# Designing an antibody Fv against a glycosyl transferase family 3 N-terminal domain protein

The target is a glycosyl transferase family 3 N-terminal domain-containing protein from the Parcubacteria group.

Target sequence: MGHPFAKMFETALSKSTPTDNAVLTEAMRLLGKGYSPEEIFSVLERMSHGRLDDDETEILVEAVEEFETYRP

Starting Fv: VH: EVQLVESGGGLIQPGGSLRLSCSASEFSSGIIVETWVRQAPGKGLEWVSIIYHSGYTNYADSVKGRFSISRDDSRNTLYLQMNSLRAEDTAVYYCARDEIDPDSDDPDSDIEIWGQGTMVTVSS VL: QSALTQPPSASGSPGQSVTISCTGTRSVLGPGNFVSWYQQHPGKAPKLIISENSKRPSGVPARFSGSKSGNRASLTVSGLQTEDEADYYCSSYDVSEQTKVFGTGTKVTVL

Here is the predicted structure of the unmutated complex.
């Protein structure tokens, strides 16, 4: 059982392409609604580990790295 | 449709305390963020406090140490405990809920709802 | 001292367009910030009319549009109608303070 954001990010991950990172878009949307950057970061980082699909890992790592630039 | 109803406002002397309630008409099955926003007569909107889905809270500097936000999920009710009230706390207090359905892929499924407000007057 | 600044008023005749600006620092209007707009009629609660810079919630008329570029957000009301006479507020999440912020507010008058 994962954090509720993980389900939202899994859905976004399934829609992502190399040029359209929907995971990052969803993370920024949650930040804009006032959700904690630390909470968002921890969920994304946890999801990026242990995945078999290299494309999924790359998308999640990109989202983690880009989101980090918006953290205080 | 979910509705929010604030209660507990009234006239109080400086230094007094009040507890505001915000009852939701339906339980949430999604991810929620709830806030208190106030508006002094003739003035603009001022954010007061937030409680996240995780239970973490934050406050505007003007109310830190005096106000406390909390949520009772079993009663579907948000609270604002206001202590050491001052004249500048006089305002209409609104509660608001932002709700995200983690199971929906409809971009319009997110909702934001506001109550109609409860008036707090702090006066001698 | 709101970090988001709006003109105090704007006006137009029925059928005209009115644009309201919202300006602020990078912590509230940087690339990572999403701007919301609220409409408030006298004696009523605020109503969300624009989210995520330009997204219109269900039930909001198409004559309302929002945009964000650089450190500025704008709300445009085209085809102005008498019921659009209200106060309008922009809002954003201040990423450095981790607080929600409302703009100073704009009263729109329909002439």
């Amino acid at each position: 059982m994962g954090h509720p954001f993980a389900k939202m990010f899994e859905t976004a991950l399934s829609k992502s392409t190399p040029t359209d990172n929907a995971v990052l878009t969803e993370a920024m949307r949650l930040l804009g609604k006032g959700y904690s950057p630390e909470e968002i970061f921890s969920v994304l980082e946890r999801m990026s580990h242990g995945r078999l699909d290299d494309d999924e890992t790359e998308i999640l790592v990109e989202a983690v790295e880009e989101f980090e630039t918006y953290r205080p | 449709e979910v509705q929010l109803v604030e209660s507990g406002g009234g006239l109080i002397q400086p230094g007094g305390s009040l507890r505001l309630s915000c009852s939701a008409s339906e339980f949430s099955s999604g991810i929620i963020v709830e806030t208190w926003v106030r508006q002094a007569p003739g003035k603009g909107l001022e954010w007061v406090s937030i409680i996240y889905h995780s239970g973490y809270t934050n406050y505007a500097d003007s109310v830190k140490g005096r106000f406390s936000i909390s949520r009772d999920d079993s009663r579907n009710t948000l609270y604002l405990q206001m202590n050491s009230l001052r004249a500048e706390d006089t305002a209409v207090y609104y509660c608001a809920r932002d709700e995200i359905d983690p199971d929906s892929d409809d971009p319009d499924s997110d909702i934001e709802i506001w109550g109609q407000g409860t008036m707090v007057t702090v006066s001698s | 001292q709101s970090a988001l600044t709006q003109p105090p008023s704007a006006s137009g005749s029925p059928g005209q367009s009115v644009t309201i600006s919202c300006t602020g620092t990078r912590s509230v209007l940087g690339p990572g910030n999403f701007v919301s707009w609220y409409q408030q009629h006298p004696g009523k609660a605020p109503k969300l009319i624009i989210s995520e810079n330009s997204k219109r919630p269900s039930g909001v008329p198409a004559r309302f549009s929002g945009s964000k570029s650089g450190n500025r957000a704008s709300l445009t009301v085209s085809g102005l109608q008498t019921e659009d006479e209200a106060d309008y507020y922009c809002s954003s999440y201040d990423v450095s303070e981790q607080t929600k912020v409302f703009g100073t507010g704009t009263k729109v008058t329909v002439l």

The target's site spans helices and adjoining loops. It combines nonpolar and aromatic residues (P4, F5, M8, M28, L31, Y35, Y70) with positively charged ones (K7, R29, K33).

Binder residues are marked VH or VL, unmarked residues belong to the target, and numbering is sequential along each chain. Every structure and binding outcome here is computed rather than measured.

## VL F34K/Y93F

How do these CDR-L1 and CDR-L3 edits compare with the parent sequence, meaning the best design so far?

Result: The candidate ranks lower and is dropped. In the parent, VL F34 rests on M28, R29 and G32, and VL Y93 on L31 and G34. The candidate cannot be placed reliably. Lysine near R29 may be repelled, though losing the tyrosine hydroxyl could also matter.

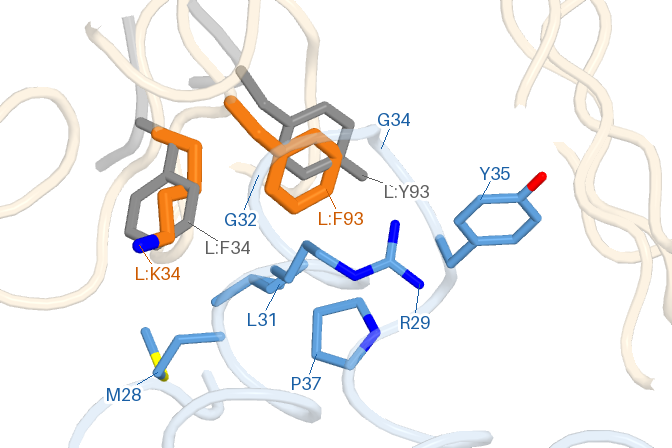
VL F34K/Y93F near M28, R29, L31 and G34, with old side chains gray, new ones orange and target residues blue. Here and below, any dashes link polar atoms that lie close in one sampled model; the text follows the consensus of the predictions, so the two can differ.

## VH S54G / VL L29I

What follows from removing a CDR-H2 side chain and reshaping one in CDR-L1?

Result: The ranking is about the same, and the parent sequence stays. VH S54 only grazes E39, and VL L29 has no consistent target contact, which may explain the tolerance. The candidate's own binding position is uncertain.

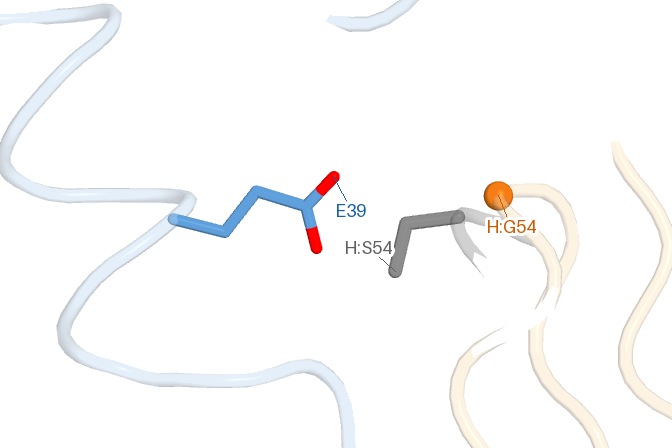
VH S54G beside target E39.

## VH Y52F / VL G32E

How does the Fv fare with a hydroxyl removed from CDR-H2 and an acid added to CDR-L1?

Result: The pair is predicted to be harmless, but is not adopted. VH F52 loses the tyrosine's hydrogen bond to the G34 backbone while lying against Y35 and S36. VL E32 packs against Y70, which glycine only brushed, and VL E52 gains a salt bridge to R29. Gains and losses may cancel.

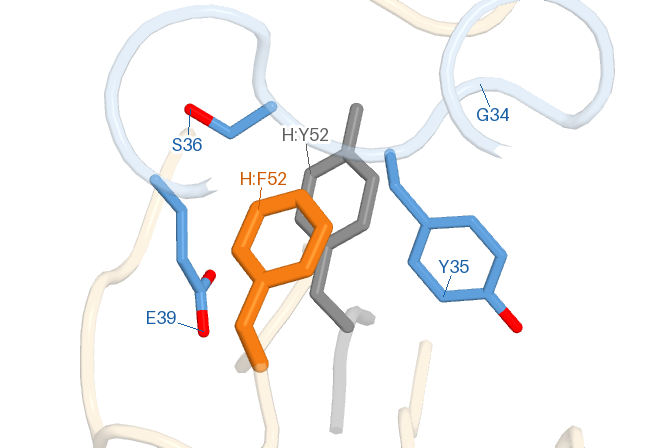
VH Y52F with target G34, Y35, S36 and E39.

## VH S54A/I100S

What do alanine in CDR-H2 and serine in CDR-H3 do?

Result: They are predicted to impair binding and are discarded. The parent's VH I100 sits against M8, K33 and Y35. No dependable model of the new complex emerges, but a small polar serine would probably leave that surface poorly filled. Neither edit is tested alone.

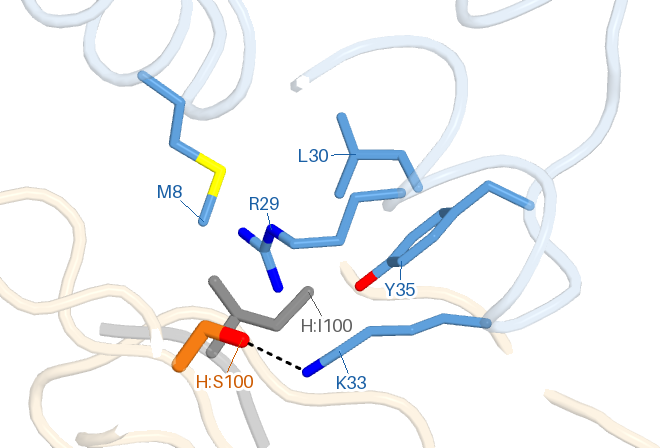
VH I100S among target M8, K33 and Y35.

## VH D110S / VL F34Y

Where does a candidate rank with a CDR-H3 charge removed and a CDR-L1 hydroxyl added?

Result: It ranks worse, so the parent remains. VH D110 forms a salt bridge with R29 and contacts K33, while VL F34 also lies on R29. Serine cannot supply that charge pairing, a plausible cause, but the new arrangement is unresolved and the tyrosine may contribute.

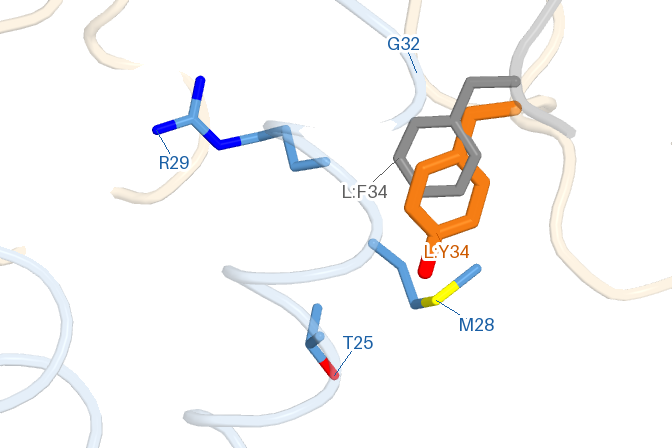
VL F34Y near target T25, M28, R29 and G32.

## VH P102L/D103Y

What happens when adjacent CDR-H3 residues both become larger?

Result: The candidate scores below the parent and is set aside. It gives up VH P102, which touches M8, and VH D103, which pairs with K7, and it finds no convincing placement. Altered loop shape, added bulk or lost charge could each be responsible.

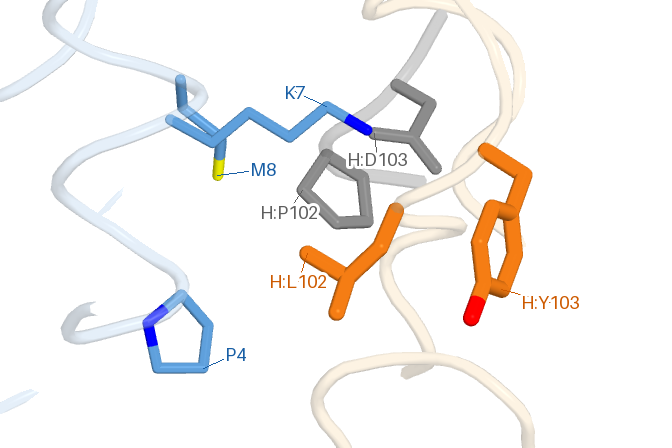
VH P102L/D103Y with target P4, K7 and M8.

## VH H53F / VL G32L

What is the effect of hydrophobic edits in CDR-H2 and CDR-L1?

Result: They are predicted to improve binding, and the candidate becomes the parent sequence. VH F53 packs against P4, which histidine hardly reached. VL L32 replaces glycine's glancing contacts with packing on L24, M28, E66 and Y70, plus a backbone hydrogen bond to Y70. Both edits plausibly bury more nonpolar surface, though this comparison cannot divide the credit.

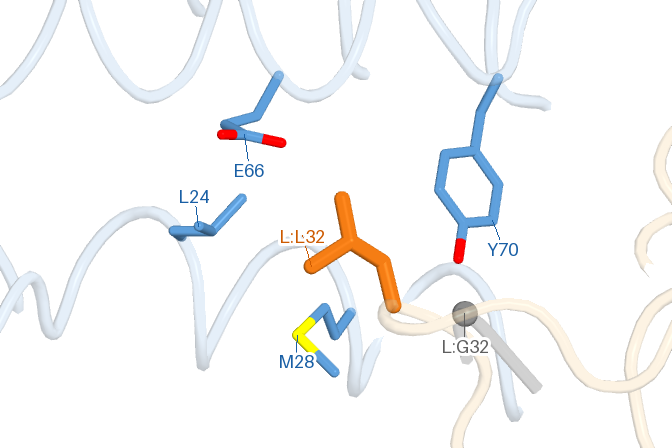
VL G32L with target L24, M28, E66 and Y70.

## VL L32G/K100E

How does restoring the CDR-L1 glycine while reversing a CDR-L3 charge turn out?

Result: The candidate ranks far worse and is rejected. Its position on the target is unclear, but glycine cannot reproduce leucine's packing around L24 and M28. VL K100 only skims G32 and K33, yet its charge reversal may share the blame.

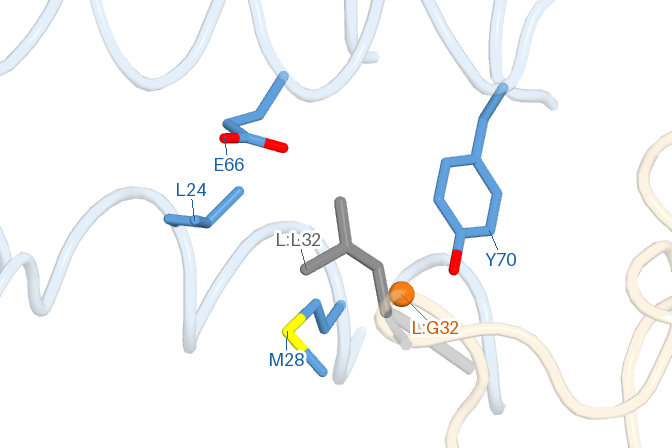
VL L32G, overlaid on the parent's pose, near target L24, M28, E66 and Y70.

## VH Y56M / VL Y93V

What comes of replacing tyrosines in CDR-H2 and CDR-L3?

Result: The candidate scores about level with the parent, which is kept. VH Y56 has no stable contact, and methionine scarcely reaches S36. VL Y93 covers L31, G34 and P37, whereas valine covers L31 and G32. New contacts elsewhere, including VL Q98 on P37, may compensate for the missing ring.

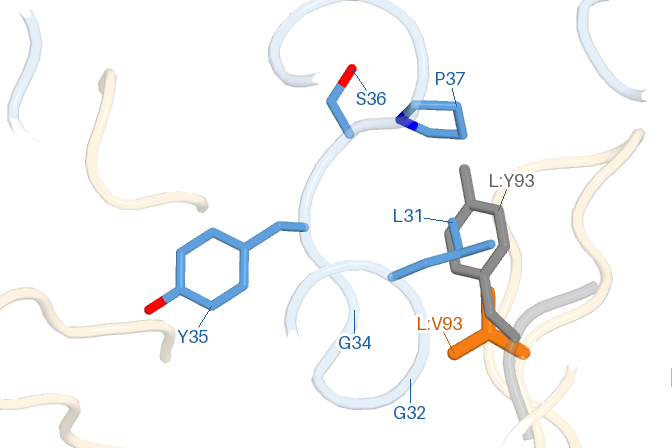
VL Y93V near target L31, G32, G34 and P37.

## VH I31V/D103N

How do a shorter CDR-H1 side chain and a CDR-H3 amide compare?

Result: Predicted binding is essentially unchanged, and neither edit is retained. VH V31 loses isoleucine's contact with P4. VH N103 trades the salt bridge with K7 for a hydrogen bond and packing, suggesting that a neutral polar partner can suffice there.

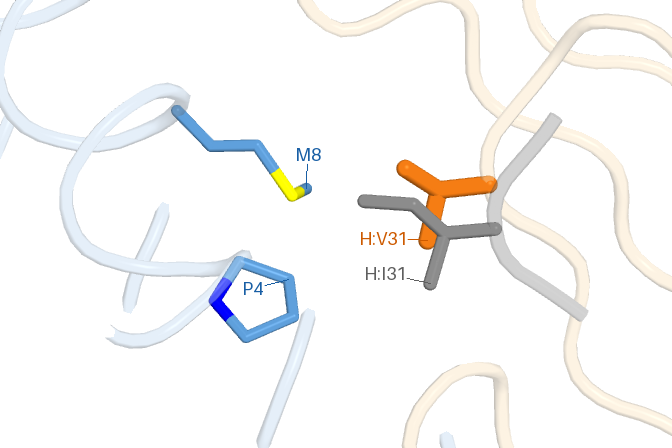
VH I31V beside target P4 and M8.

## VL G30A/L32Y

What does enlarging these CDR-L1 residues do?

Result: The edits are predicted to be harmless, and the parent stands. VL A30 loses glycine's faint touch on Y70. VL Y32 keeps leucine's packing on M28 and Y70 and adds L31, but gives up L24, E66 and the backbone hydrogen bond. The position seems to accept different bulky side chains.

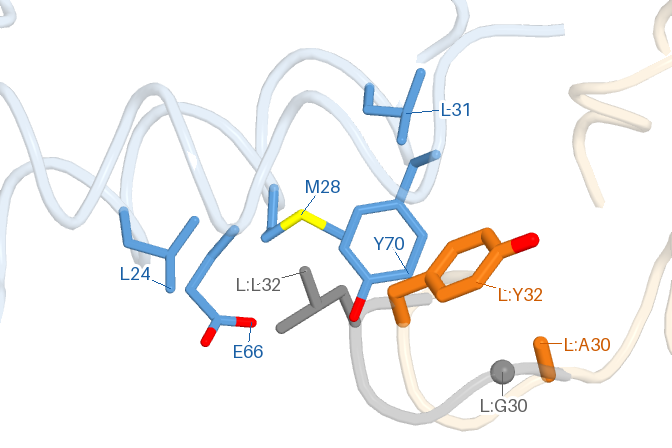
VL G30A/L32Y with target L24, M28, L31 and Y70.

## VH S54G / VL V95T

How do glycine in CDR-H2 and threonine in CDR-L3 fare together?

Result: The candidate ranks higher, and both edits carry forward. Local contacts do not explain this: VH G54 loses a marginal contact with E39, and VL T95 only brushes L31 and Y70, where valine packed on Y70. Elsewhere, VH Y56 gains packing on S36 and VH D105 a backbone hydrogen bond to K15, while some VL packing is lost. The Fv may have shifted as a whole.

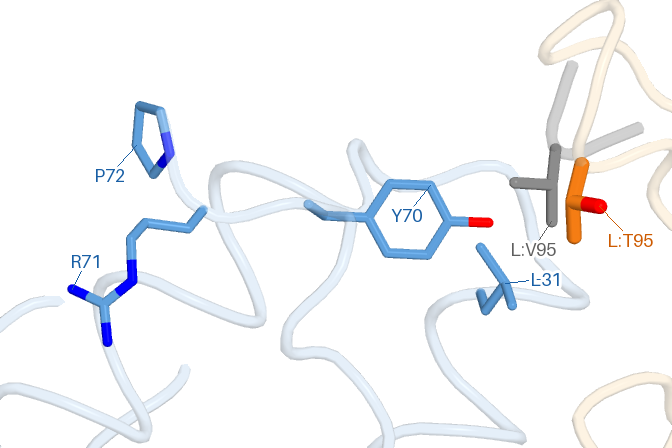
VL V95T near target L31, Y70, R71 and P72.

## VH F53H

What happens when this CDR-H2 position alone returns to histidine?

Result: The edit is predicted to be harmful, so phenylalanine stays. VH F53 nestles against target H3, P4, F5 and Y35, while histidine holds no lasting contact. This single edit isolates the value of phenylalanine, whose less polar ring probably suits the patch better.

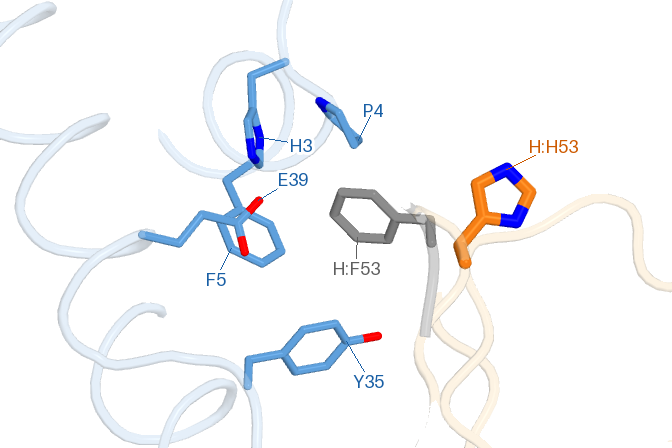
VH F53H with target H3, P4, F5 and Y35.

## VH Y52D

What does exchanging a CDR-H2 aromatic ring for a short acid do?

Result: The candidate scores far above the parent and replaces it. VH D52 keeps the tyrosine's packing on Y35 and its hydrogen bond to the S36 backbone, but loses the bond to E39. VH I31 gains packing on F5 and a backbone hydrogen bond to Y35, and VH V33 reaches K33. The smaller residue may let its neighbours settle closer, which would fit the lack of change in the earlier candidate carrying bulky VH F52.

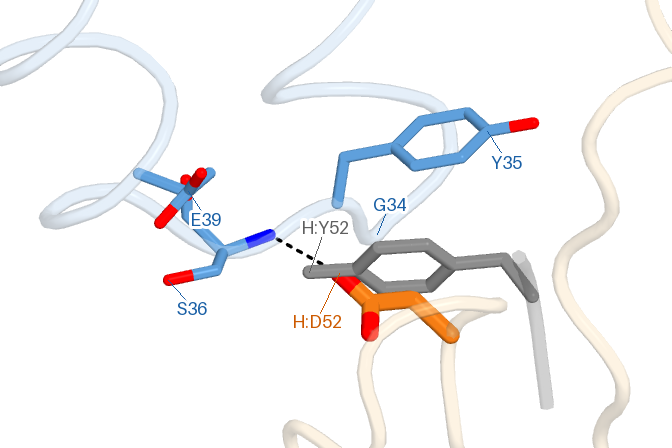
VH Y52D with target G34, Y35, S36 and E39.

## VH I31F / VL L32Y

How do aromatic edits in CDR-H1 and CDR-L1 compare with the parent?

Result: The candidate ranks lower and is not kept. VH F31 retains P4 and the backbone hydrogen bond to Y35, but loses isoleucine's packing on F5 and Y35. VL Y32 keeps L24 and M28 and adds T25. Since VL L32Y was tolerated in an earlier pair, an ill-fitting VH F31 is the likelier cause, though it is not isolated.

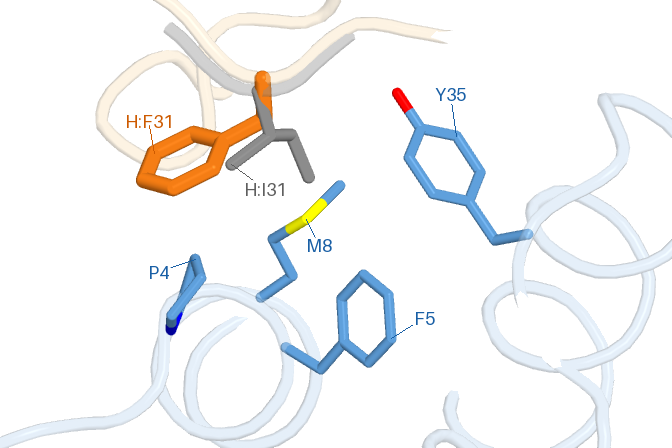
VH I31F among target P4, F5, M8 and Y35.

## The best design: VH Y52D/H53F/S54G and VL G32L/V95T

This design ranks far better than the starting Fv, and its interface is predicted with confidence.

Final sequence: VH: EVQLVESGGGLIQPGGSLRLSCSASEFSSGIIVETWVRQAPGKGLEWVSIIDFGGYTNYADSVKGRFSISRDDSRNTLYLQMNSLRAEDTAVYYCARDEIDPDSDDPDSDIEIWGQGTMVTVSS VL: QSALTQPPSASGSPGQSVTISCTGTRSVLGPLNFVSWYQQHPGKAPKLIISENSKRPSGVPARFSGSKSGNRASLTVSGLQTEDEADYYCSSYDTSEQTKVFGTGTKVTVL

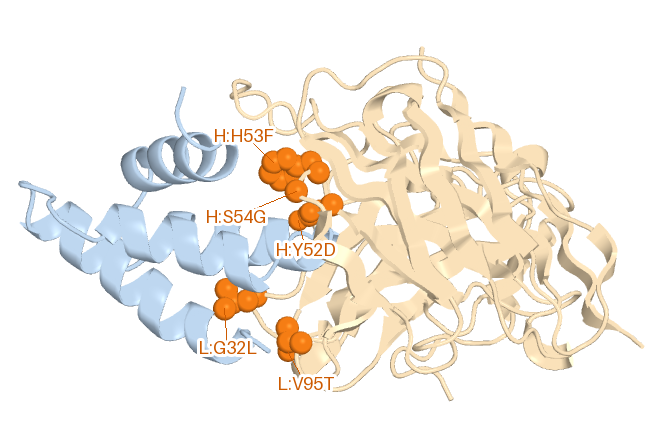
The whole final complex, with the target pale blue, the binder pale orange and side chains that differ from the start as orange spheres.

## What this target wants from a binder

The predictions favor hydrophobic cover over P4, F5, M8 and Y35, supplied by VH I31, F53, I100 and P102. The clearest evidence lies in CDR-H2: phenylalanine is preferred to histidine at VH 53, and a compact aspartate bonded to the S36 backbone is strongly preferred to tyrosine at VH 52.

The target's basic residues meet acids in the favored model: VH D98 and D110 at K33, VH D110 and VL E52 at R29, and VH D103 at K7, where asparagine also appears acceptable. VL L32 and F34 cover the helix around M28. VL Y93 lies on L31, and valine seems tolerated in its place. VH G54 and VL T95 are supported only as a pair.

The changes to avoid are less certain, because most come from paired edits. The predictions disfavor candidates that shrink VH I100 or D110 to serine, return VL L32 to glycine alongside VL K100E, make VL F34 more polar, or add bulk at VH 31 or VH 102 and 103.